# Design review: a minibinder for a PPOX class F420-dependent oxidoreductase

The target is a PPOX class F420-dependent oxidoreductase from the Parcubacteria group, and the sequence used may be a single domain of it. The site is mostly β-strands and their adjoining loops, with a mix of hydrophobic, polar and charged side chains.

Target sequence: MAMSFPQNILDFLKEPNFMVLGTVRKDGTPQMTIVWFEHESGTFKISTTTQRVKYKNIAKNPNVTMLVYDRGNPYRYLQIQGKVSDIAKEGAHDFIDKLSGRYTGNAKYKNDPDRKEDRAIISIEPIRYSSIGFPTS

Starting binder, 68 residues: DDDDDADAGLDISKNLKSKNPFVNLAALMAFFWANLDKMSRKFRRKVHDAIPRLLEEIAELGLEKQVD

Predicted structure:
């Protein structure tokens, strides 16, 4: 098993906190954006469209960084280095609806009600992490 | 800055100069990972203390509502 999280961090990852996703531009500089995410079976998944800068960045460089933080206590956070393992268009509109339900309570994503965006699911494998505010025992 | 000499190039005050908290956050996170095995315990605490302040700034500026 390349990497796993302890149970207290796994429980934290079930909560609808935001992720700051860092992707690498062509010039090597980072782009930081806030995304919704789901963590399932050791994989992080986010939604984006093919026209976004972050999508173009990961198509060229799959290395990413992630910061997941507790909005109620910003001294509890998780920094993760990751690598994109999959980019899938199948099911992408259902996935953003699922994320919308998780984060807003409305399982119909309001910003694209007609499903016109060219959406993709980005799967990210964690490589290593550092956490603060999570007791080790 | 007084940390420049004590910690040869390990000075996070320069990583906090932008008015854009995402720029500062990107710089701090990149610094952290590039120096993880070299940072003293004291310096890791400085990075740890700086990140929550940036997250609070992001929230105060309403930047969390710009979910991409």

All structures and outcomes here are computed, and none has been measured experimentally.

The binder's first helix lies across the strands, from target Val20 and Met32 to Gln79 and Tyr129. Its second helix meets the target around Pro74 and Tyr77, and its C-terminal tail reaches target Phe18, Ile34 and Lys54. Each round makes replacements in the binder and is compared with the current lead, the best design so far.

Round 1. The replacement p.Glu64Phe alters a tail glutamate that rests against target Phe18, Ile34 and Tyr69 and hydrogen-bonds to the tyrosine. The variant ranks lower than the starting design and is dropped. It has no reliable bound model, but phenylalanine cannot make that hydrogen bond, which may matter despite the aromatic surroundings.

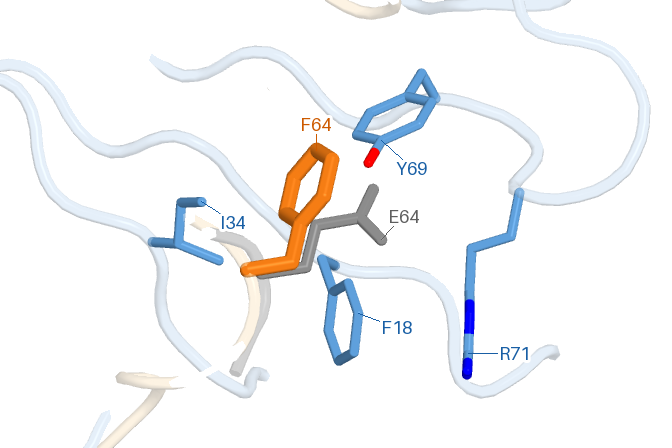
The site of p.Glu64Phe, with the old side chain gray, the new one orange, and target Phe18, Ile34, Tyr69 and Arg71 blue. In every panel, a dashed line is a polar contact in that particular model; only those that persist from model to model count as bonds in the text.

Round 2. In the first helix, p.Phe32Gln removes a ring that lies against target Gln79 and Ser130. This design ranks far lower and cannot be placed with confidence. Although both partners are polar, they seem to suit a broad aromatic face better than a flexible amide.

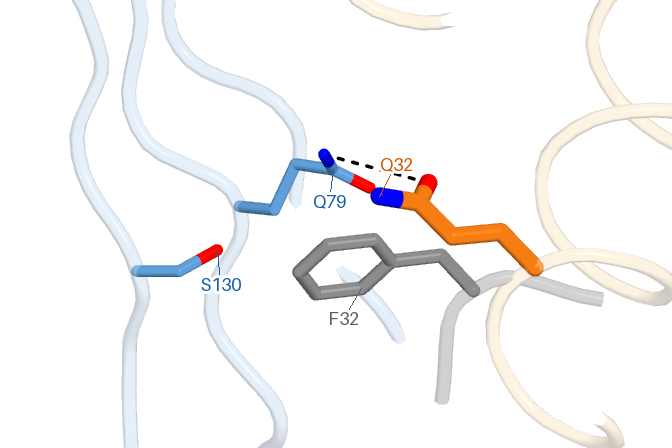
Binder p.Phe32Gln beside target Gln79 and Ser130.

Round 3. Here p.Phe32Glu changes the same ring, while p.Ile58Asn changes a second-helix residue that grazes target Ile34. The pair ranks far lower, and its position on the target is uncertain. Losing the ring could be enough, given round 2, but the effect of Asn58 is not separated out.

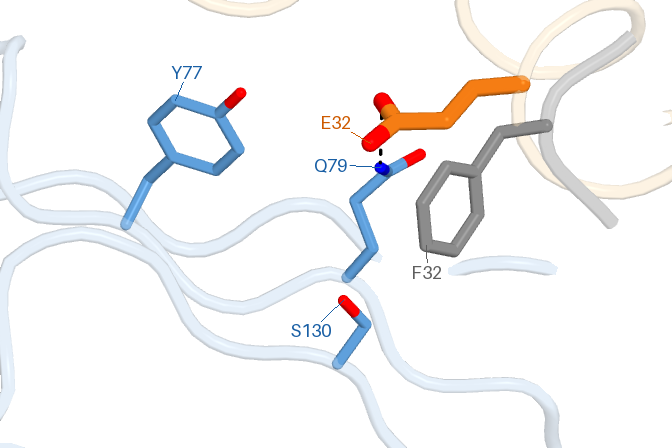
Binder p.Phe32Glu with target Tyr77, Gln79 and Ser130.

Round 4. With p.Glu56Asn, a second-helix glutamate touching target Pro74 becomes shorter and neutral. The rank is about the same, so the starting design remains the current lead. Asn56 only brushes the proline, and binder Met29 loses contact with target Thr65, suggesting that neither contact contributes much.

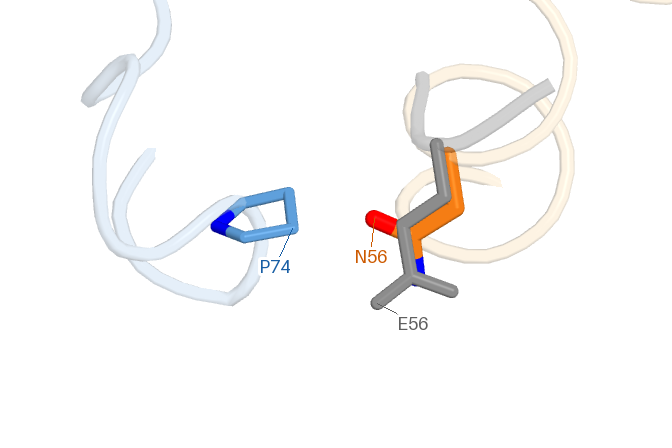
Binder p.Glu56Asn next to target Pro74.

Round 5. The replacements are p.Leu55Arg and p.Glu64Gln. The leucine sits among target Leu67, Tyr69 and Pro74, and the glutamate hydrogen-bonds to that same tyrosine. Together they rank far lower, with no dependable bound structure. A long, charged arginine probably fits this hydrophobic patch poorly, though the glutamine may share the cost.

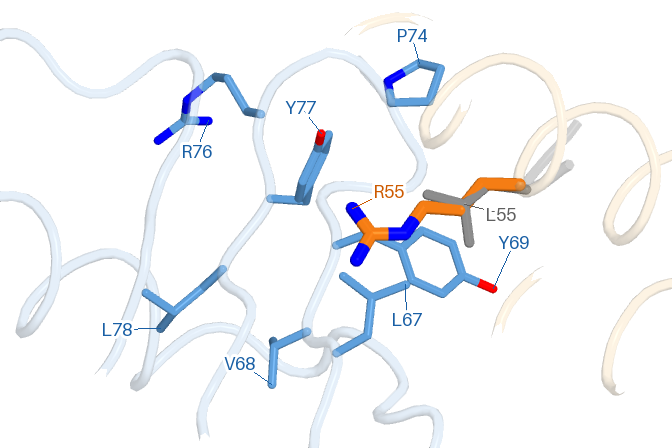
Binder p.Leu55Arg, overlaid on the earlier design's pose, among target Leu67, Tyr69, Pro74 and Tyr77.

Round 6. This round combines p.Ile51Val, at a second-helix contact with target Tyr77, and p.Leu63Trp, at a tail position that skims target Ile34. The result ranks lower. Its placement is too uncertain to tell whether lost packing at 51 or added bulk at 63 is responsible.

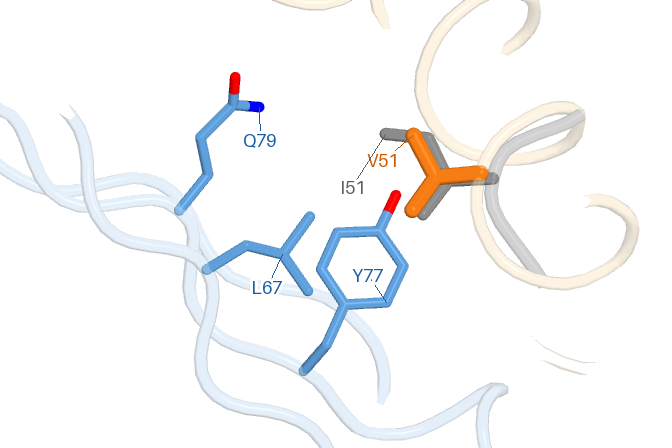
Binder p.Ile51Val with target Leu67, Tyr77 and Gln79.

Round 7. The replacement p.Glu56Lys reverses the charge of the side chain beside target Pro74. The variant ranks roughly level with the current lead and is not kept. Lys56 still lies against the proline, so charge appears to matter little here.

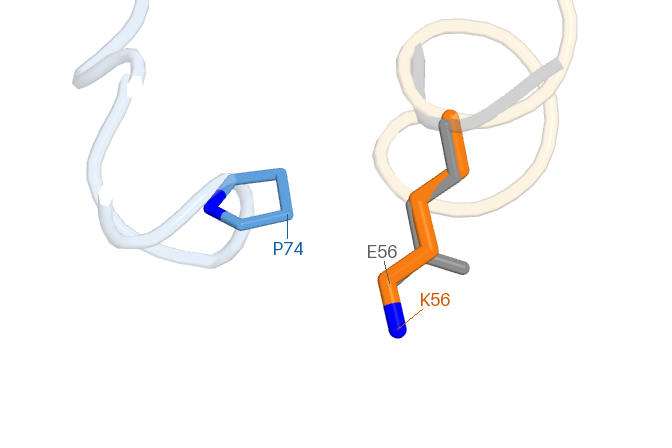
Binder p.Glu56Lys next to target Pro74.

Round 8. In the second helix, p.Pro52Ala replaces a proline that contacts target Pro74, Tyr75 and Tyr77. This design ranks higher and becomes the current lead. Of those partners, Ala52 keeps only Tyr75. Binder Leu55 now reaches target Tyr77 and binder Trp33 reaches target Ser130, while binder Met29 leaves target Thr65. Alanine supplies the backbone NH that proline lacks, so a better-formed helix is a plausible explanation.

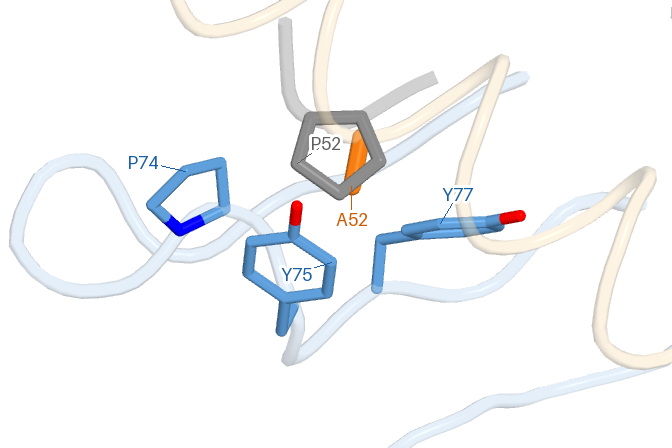
Binder p.Pro52Ala facing target Pro74, Tyr75 and Tyr77.

Round 9. With Ala52 in place, p.Phe32Val removes the ring from target Gln79 and Ser130, and p.Glu64Tyr changes the tail's contact with target Phe18, Ile34 and Tyr69. The combination ranks far lower and yields no trustworthy complex. Either could contribute, since valine covers less surface and tyrosine is unlikely to reproduce the glutamate's hydrogen-bond geometry.

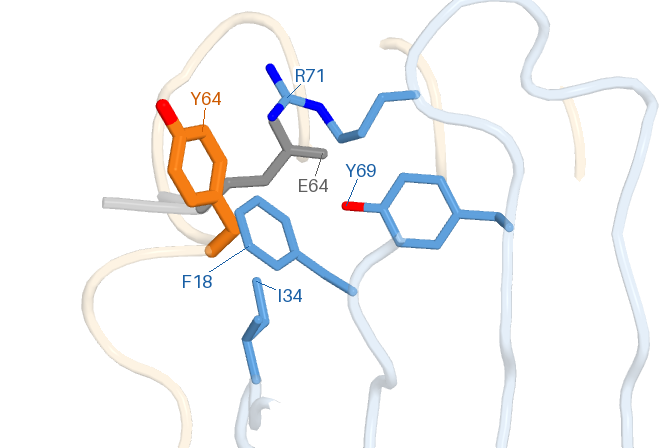
Binder p.Glu64Tyr, overlaid on the earlier design's pose, with target Phe18, Ile34, Tyr69 and Arg71.

Round 10. The replacement p.Leu36Glu puts an acid where a first-helix leucine lightly touches target Arg128. The rank is essentially unchanged, and the leucine stays. Glu36 remains marginal and forms no salt bridge, so a nearby opposite charge seems insufficient. Elsewhere, binder Met29 gains contact with target Thr65 and Gln79, and binder His48 loses its backbone hydrogen bond to target Tyr77.

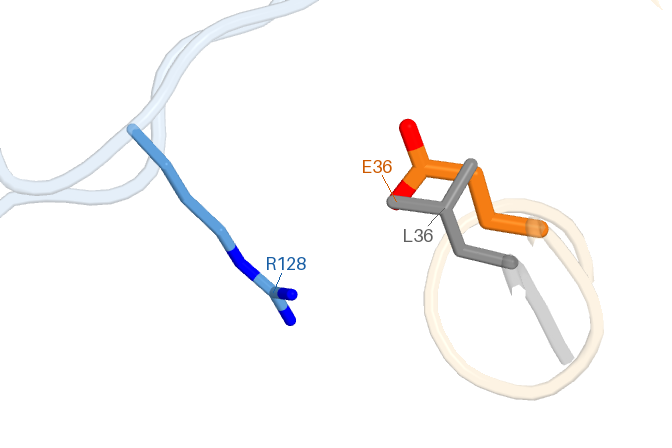
Binder p.Leu36Glu near target Arg128.

Round 11. Through p.Glu64Met, a flexible nonpolar chain takes the glutamate's place against target Phe18, Ile34 and Tyr69. It ranks far lower, and no bound arrangement is predicted reliably. As in round 1, hydrophobic surface apparently cannot substitute for the carboxylate and its hydrogen bond.

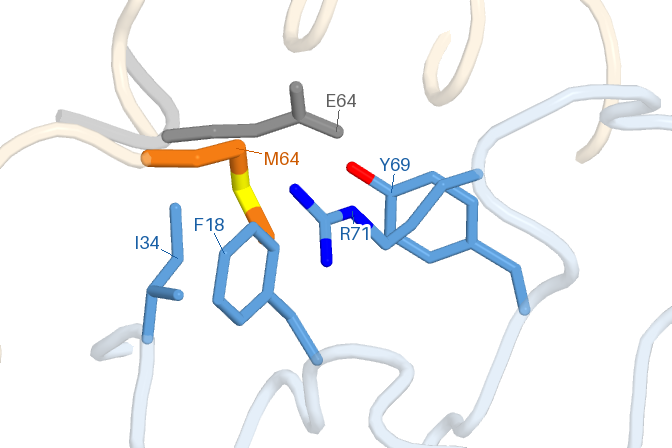
Binder p.Glu64Met with target Phe18, Ile34, Tyr69 and Arg71.

Round 12. The second helix receives p.Glu56Lys, at the contact with target Pro74, and p.Ala59Lys, where alanine has no consistent partner. The pair ranks higher, and both join Ala52 in the current lead. Lys59 hydrogen-bonds to the backbone of target Arg71, while Lys56 just grazes the proline. In the tail, binder Gln66 engages target Val35 and the Trp36 backbone as binder Val67 leaves target Phe18, Val35 and Trp36. Lys59 is the likelier source of the gain, since Lys56 alone is neutral in round 7, albeit on an earlier design.

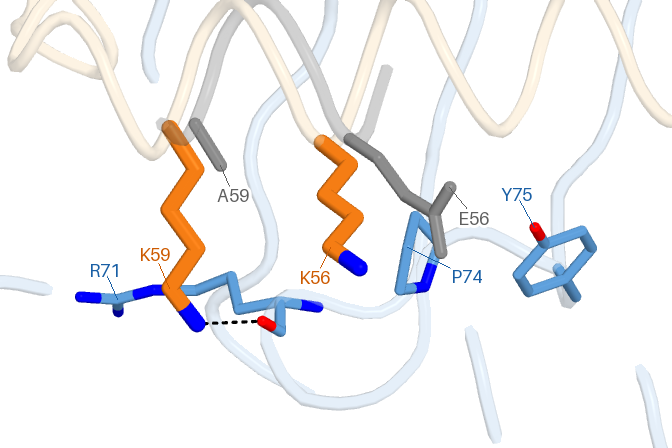
Binder p.Glu56Lys and p.Ala59Lys beside target Arg71, Pro74 and Tyr75.

Round 13. Two first-helix rings change: p.Phe22Leu over target Val20, Met32 and Ile34, and p.Phe32Trp over target Gln79 and Ser130. The design ranks about the same, and neither is carried forward. Leu22 retains only Met32, whereas Trp32 keeps both partners and adds a hydrogen bond to Ser130. Both may be tolerated, or a gain at one may offset a loss at the other.

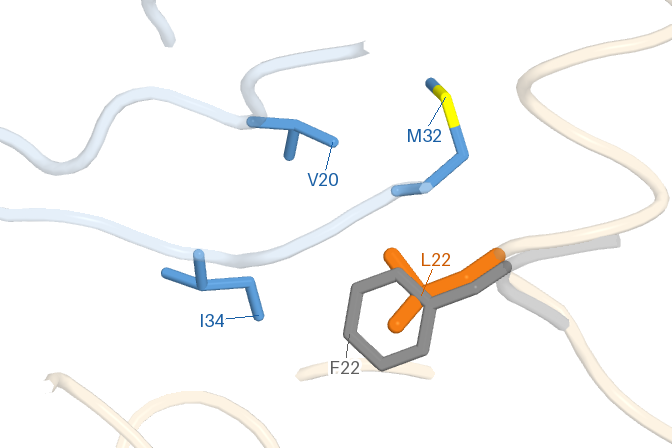
Binder p.Phe22Leu over target Val20, Met32 and Ile34.

Round 14. The replacement p.Ile51Trp enlarges the side chain lying against target Tyr77. A far lower rank follows. Without a credible bound model the cause is uncertain, but the indole may be too large to fit between the helix and the strands.

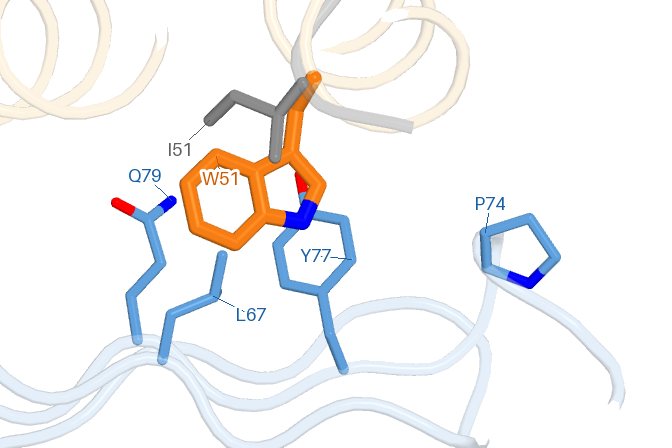
Binder p.Ile51Trp, overlaid on the earlier design's pose, with target Leu67, Pro74, Tyr77 and Gln79.

Round 15. Here p.Phe22Ile replaces the ring on target Val20, Met32 and Ile34, and p.Leu25Met replaces its neighbor on target Val20 and Leu67. This variant ranks far lower. Ile22 still meets Met32 and Ile34, but Met25 makes only glancing contacts, and binder Gln66 loses its hold on target Val35 and Trp36. Looser hydrophobic packing is a likely cause, though neither replacement is tested alone.

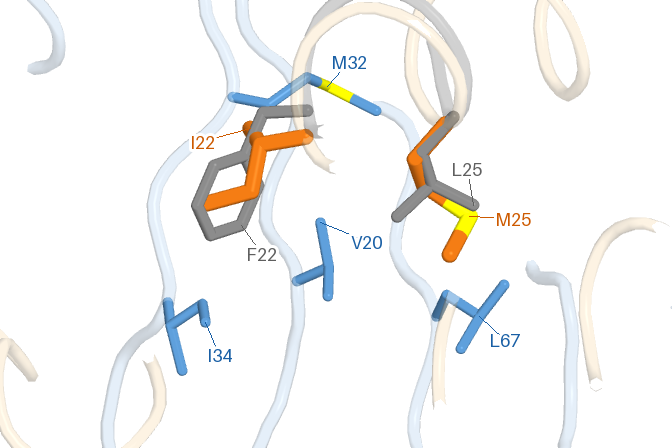
Binder p.Phe22Ile and p.Leu25Met with target Val20, Met32, Ile34 and Leu67.

Round 16. The replacements are p.Asn15Leu, in a loop with no lasting target contact, and p.His48Gln, in the second helix. The histidine touches target Tyr75, Tyr77 and Ile132, with backbone and side-chain hydrogen bonds to Tyr77. The design ranks higher, and both replacements enter the current lead. Gln48 keeps the backbone bond and the Ile132 contact, while Leu15 still has no partner. Binder Asp49 and Ala52 gain target Tyr75 and Pro74, respectively, and binder Phe22 loses target Val20. The helix may settle differently, but the contacts do not clearly explain the gain or assign it to either replacement.

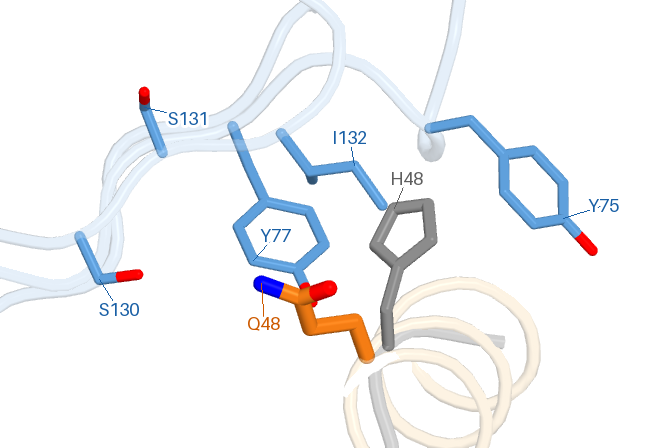
Binder p.His48Gln with target Tyr75, Tyr77, Ser130, Ser131 and Ile132.

Round 17. With p.Phe22Tyr, the ring on target Met32 and Ile34 gains a hydroxyl, while p.Glu64Pro replaces the glutamate against target Phe18, Ile34 and Tyr69. The pair ranks far lower and is dropped. Tyr22 keeps the ring's contacts, but Pro64 retains only Ile34, and binder Gln66 releases target Val35 and Trp36. These losses point toward the proline, although its effect is not isolated.

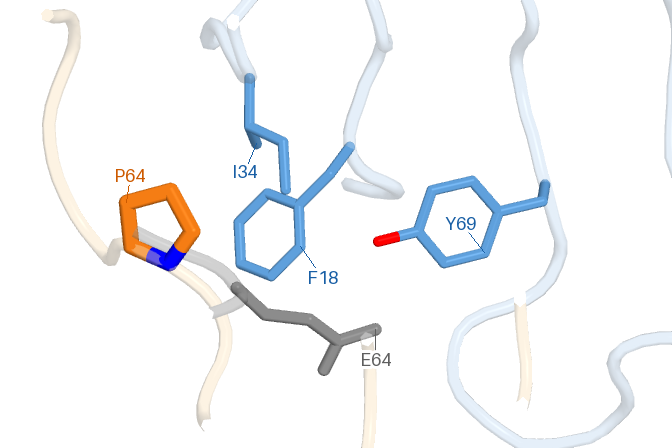
Binder p.Glu64Pro with target Phe18, Ile34 and Tyr69.

The best design overall comes from round 16 and carries p.Asn15Leu, p.His48Gln, p.Pro52Ala, p.Glu56Lys and p.Ala59Lys. It ranks far higher than the start, and its interface is predicted with confidence.

Final binder: DDDDDADAGLDISKLLKSKNPFVNLAALMAFFWANLDKMSRKFRRKVQDAIARLLKEIKELGLEKQVD

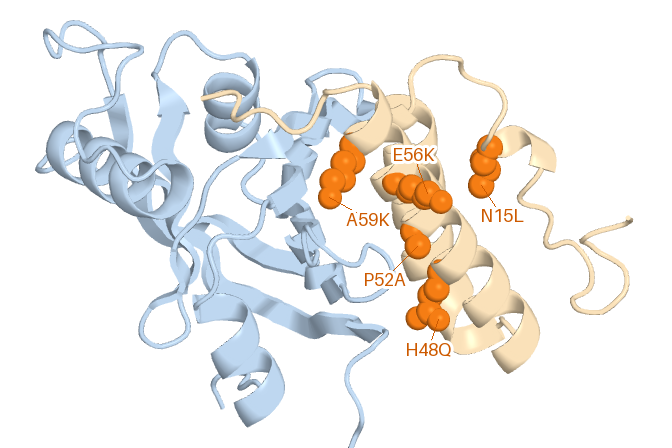
The final complex, with the target pale blue, the binder pale orange, and side chains that differ from the start as orange spheres.

For this target, the predictions favor close hydrophobic packing across the strands, bordered by specific polar contacts. In the first helix, that means binder Phe22 and Leu25 over target Val20, Met32, Ile34 and Leu67, and an aromatic residue at 32 against target Gln79 and Ser130. In the second, they favor medium-sized aliphatic side chains at 51 and 55, alanine over proline at 52, and probably a lysine at 59 to reach the target Arg71 backbone. Binder Gln48 is favored together with Leu15, while positions 36 and 56 tolerate the changes in charge tried.

In the tail, the predictions favor keeping binder Glu64 bonded to target Tyr69, since every variant that replaces it ranks lower. Binder Ala26, Met29 and Trp33 also carry modelled packing, and binder Asp68 forms modelled salt bridges with target Arg52 and Arg119, but these positions are untested. The computed results argue against a nonaromatic residue at 32 and tryptophan at 51 and, from paired replacements only, against arginine at 55, Val51 with Trp63, and Ile22 with Met25.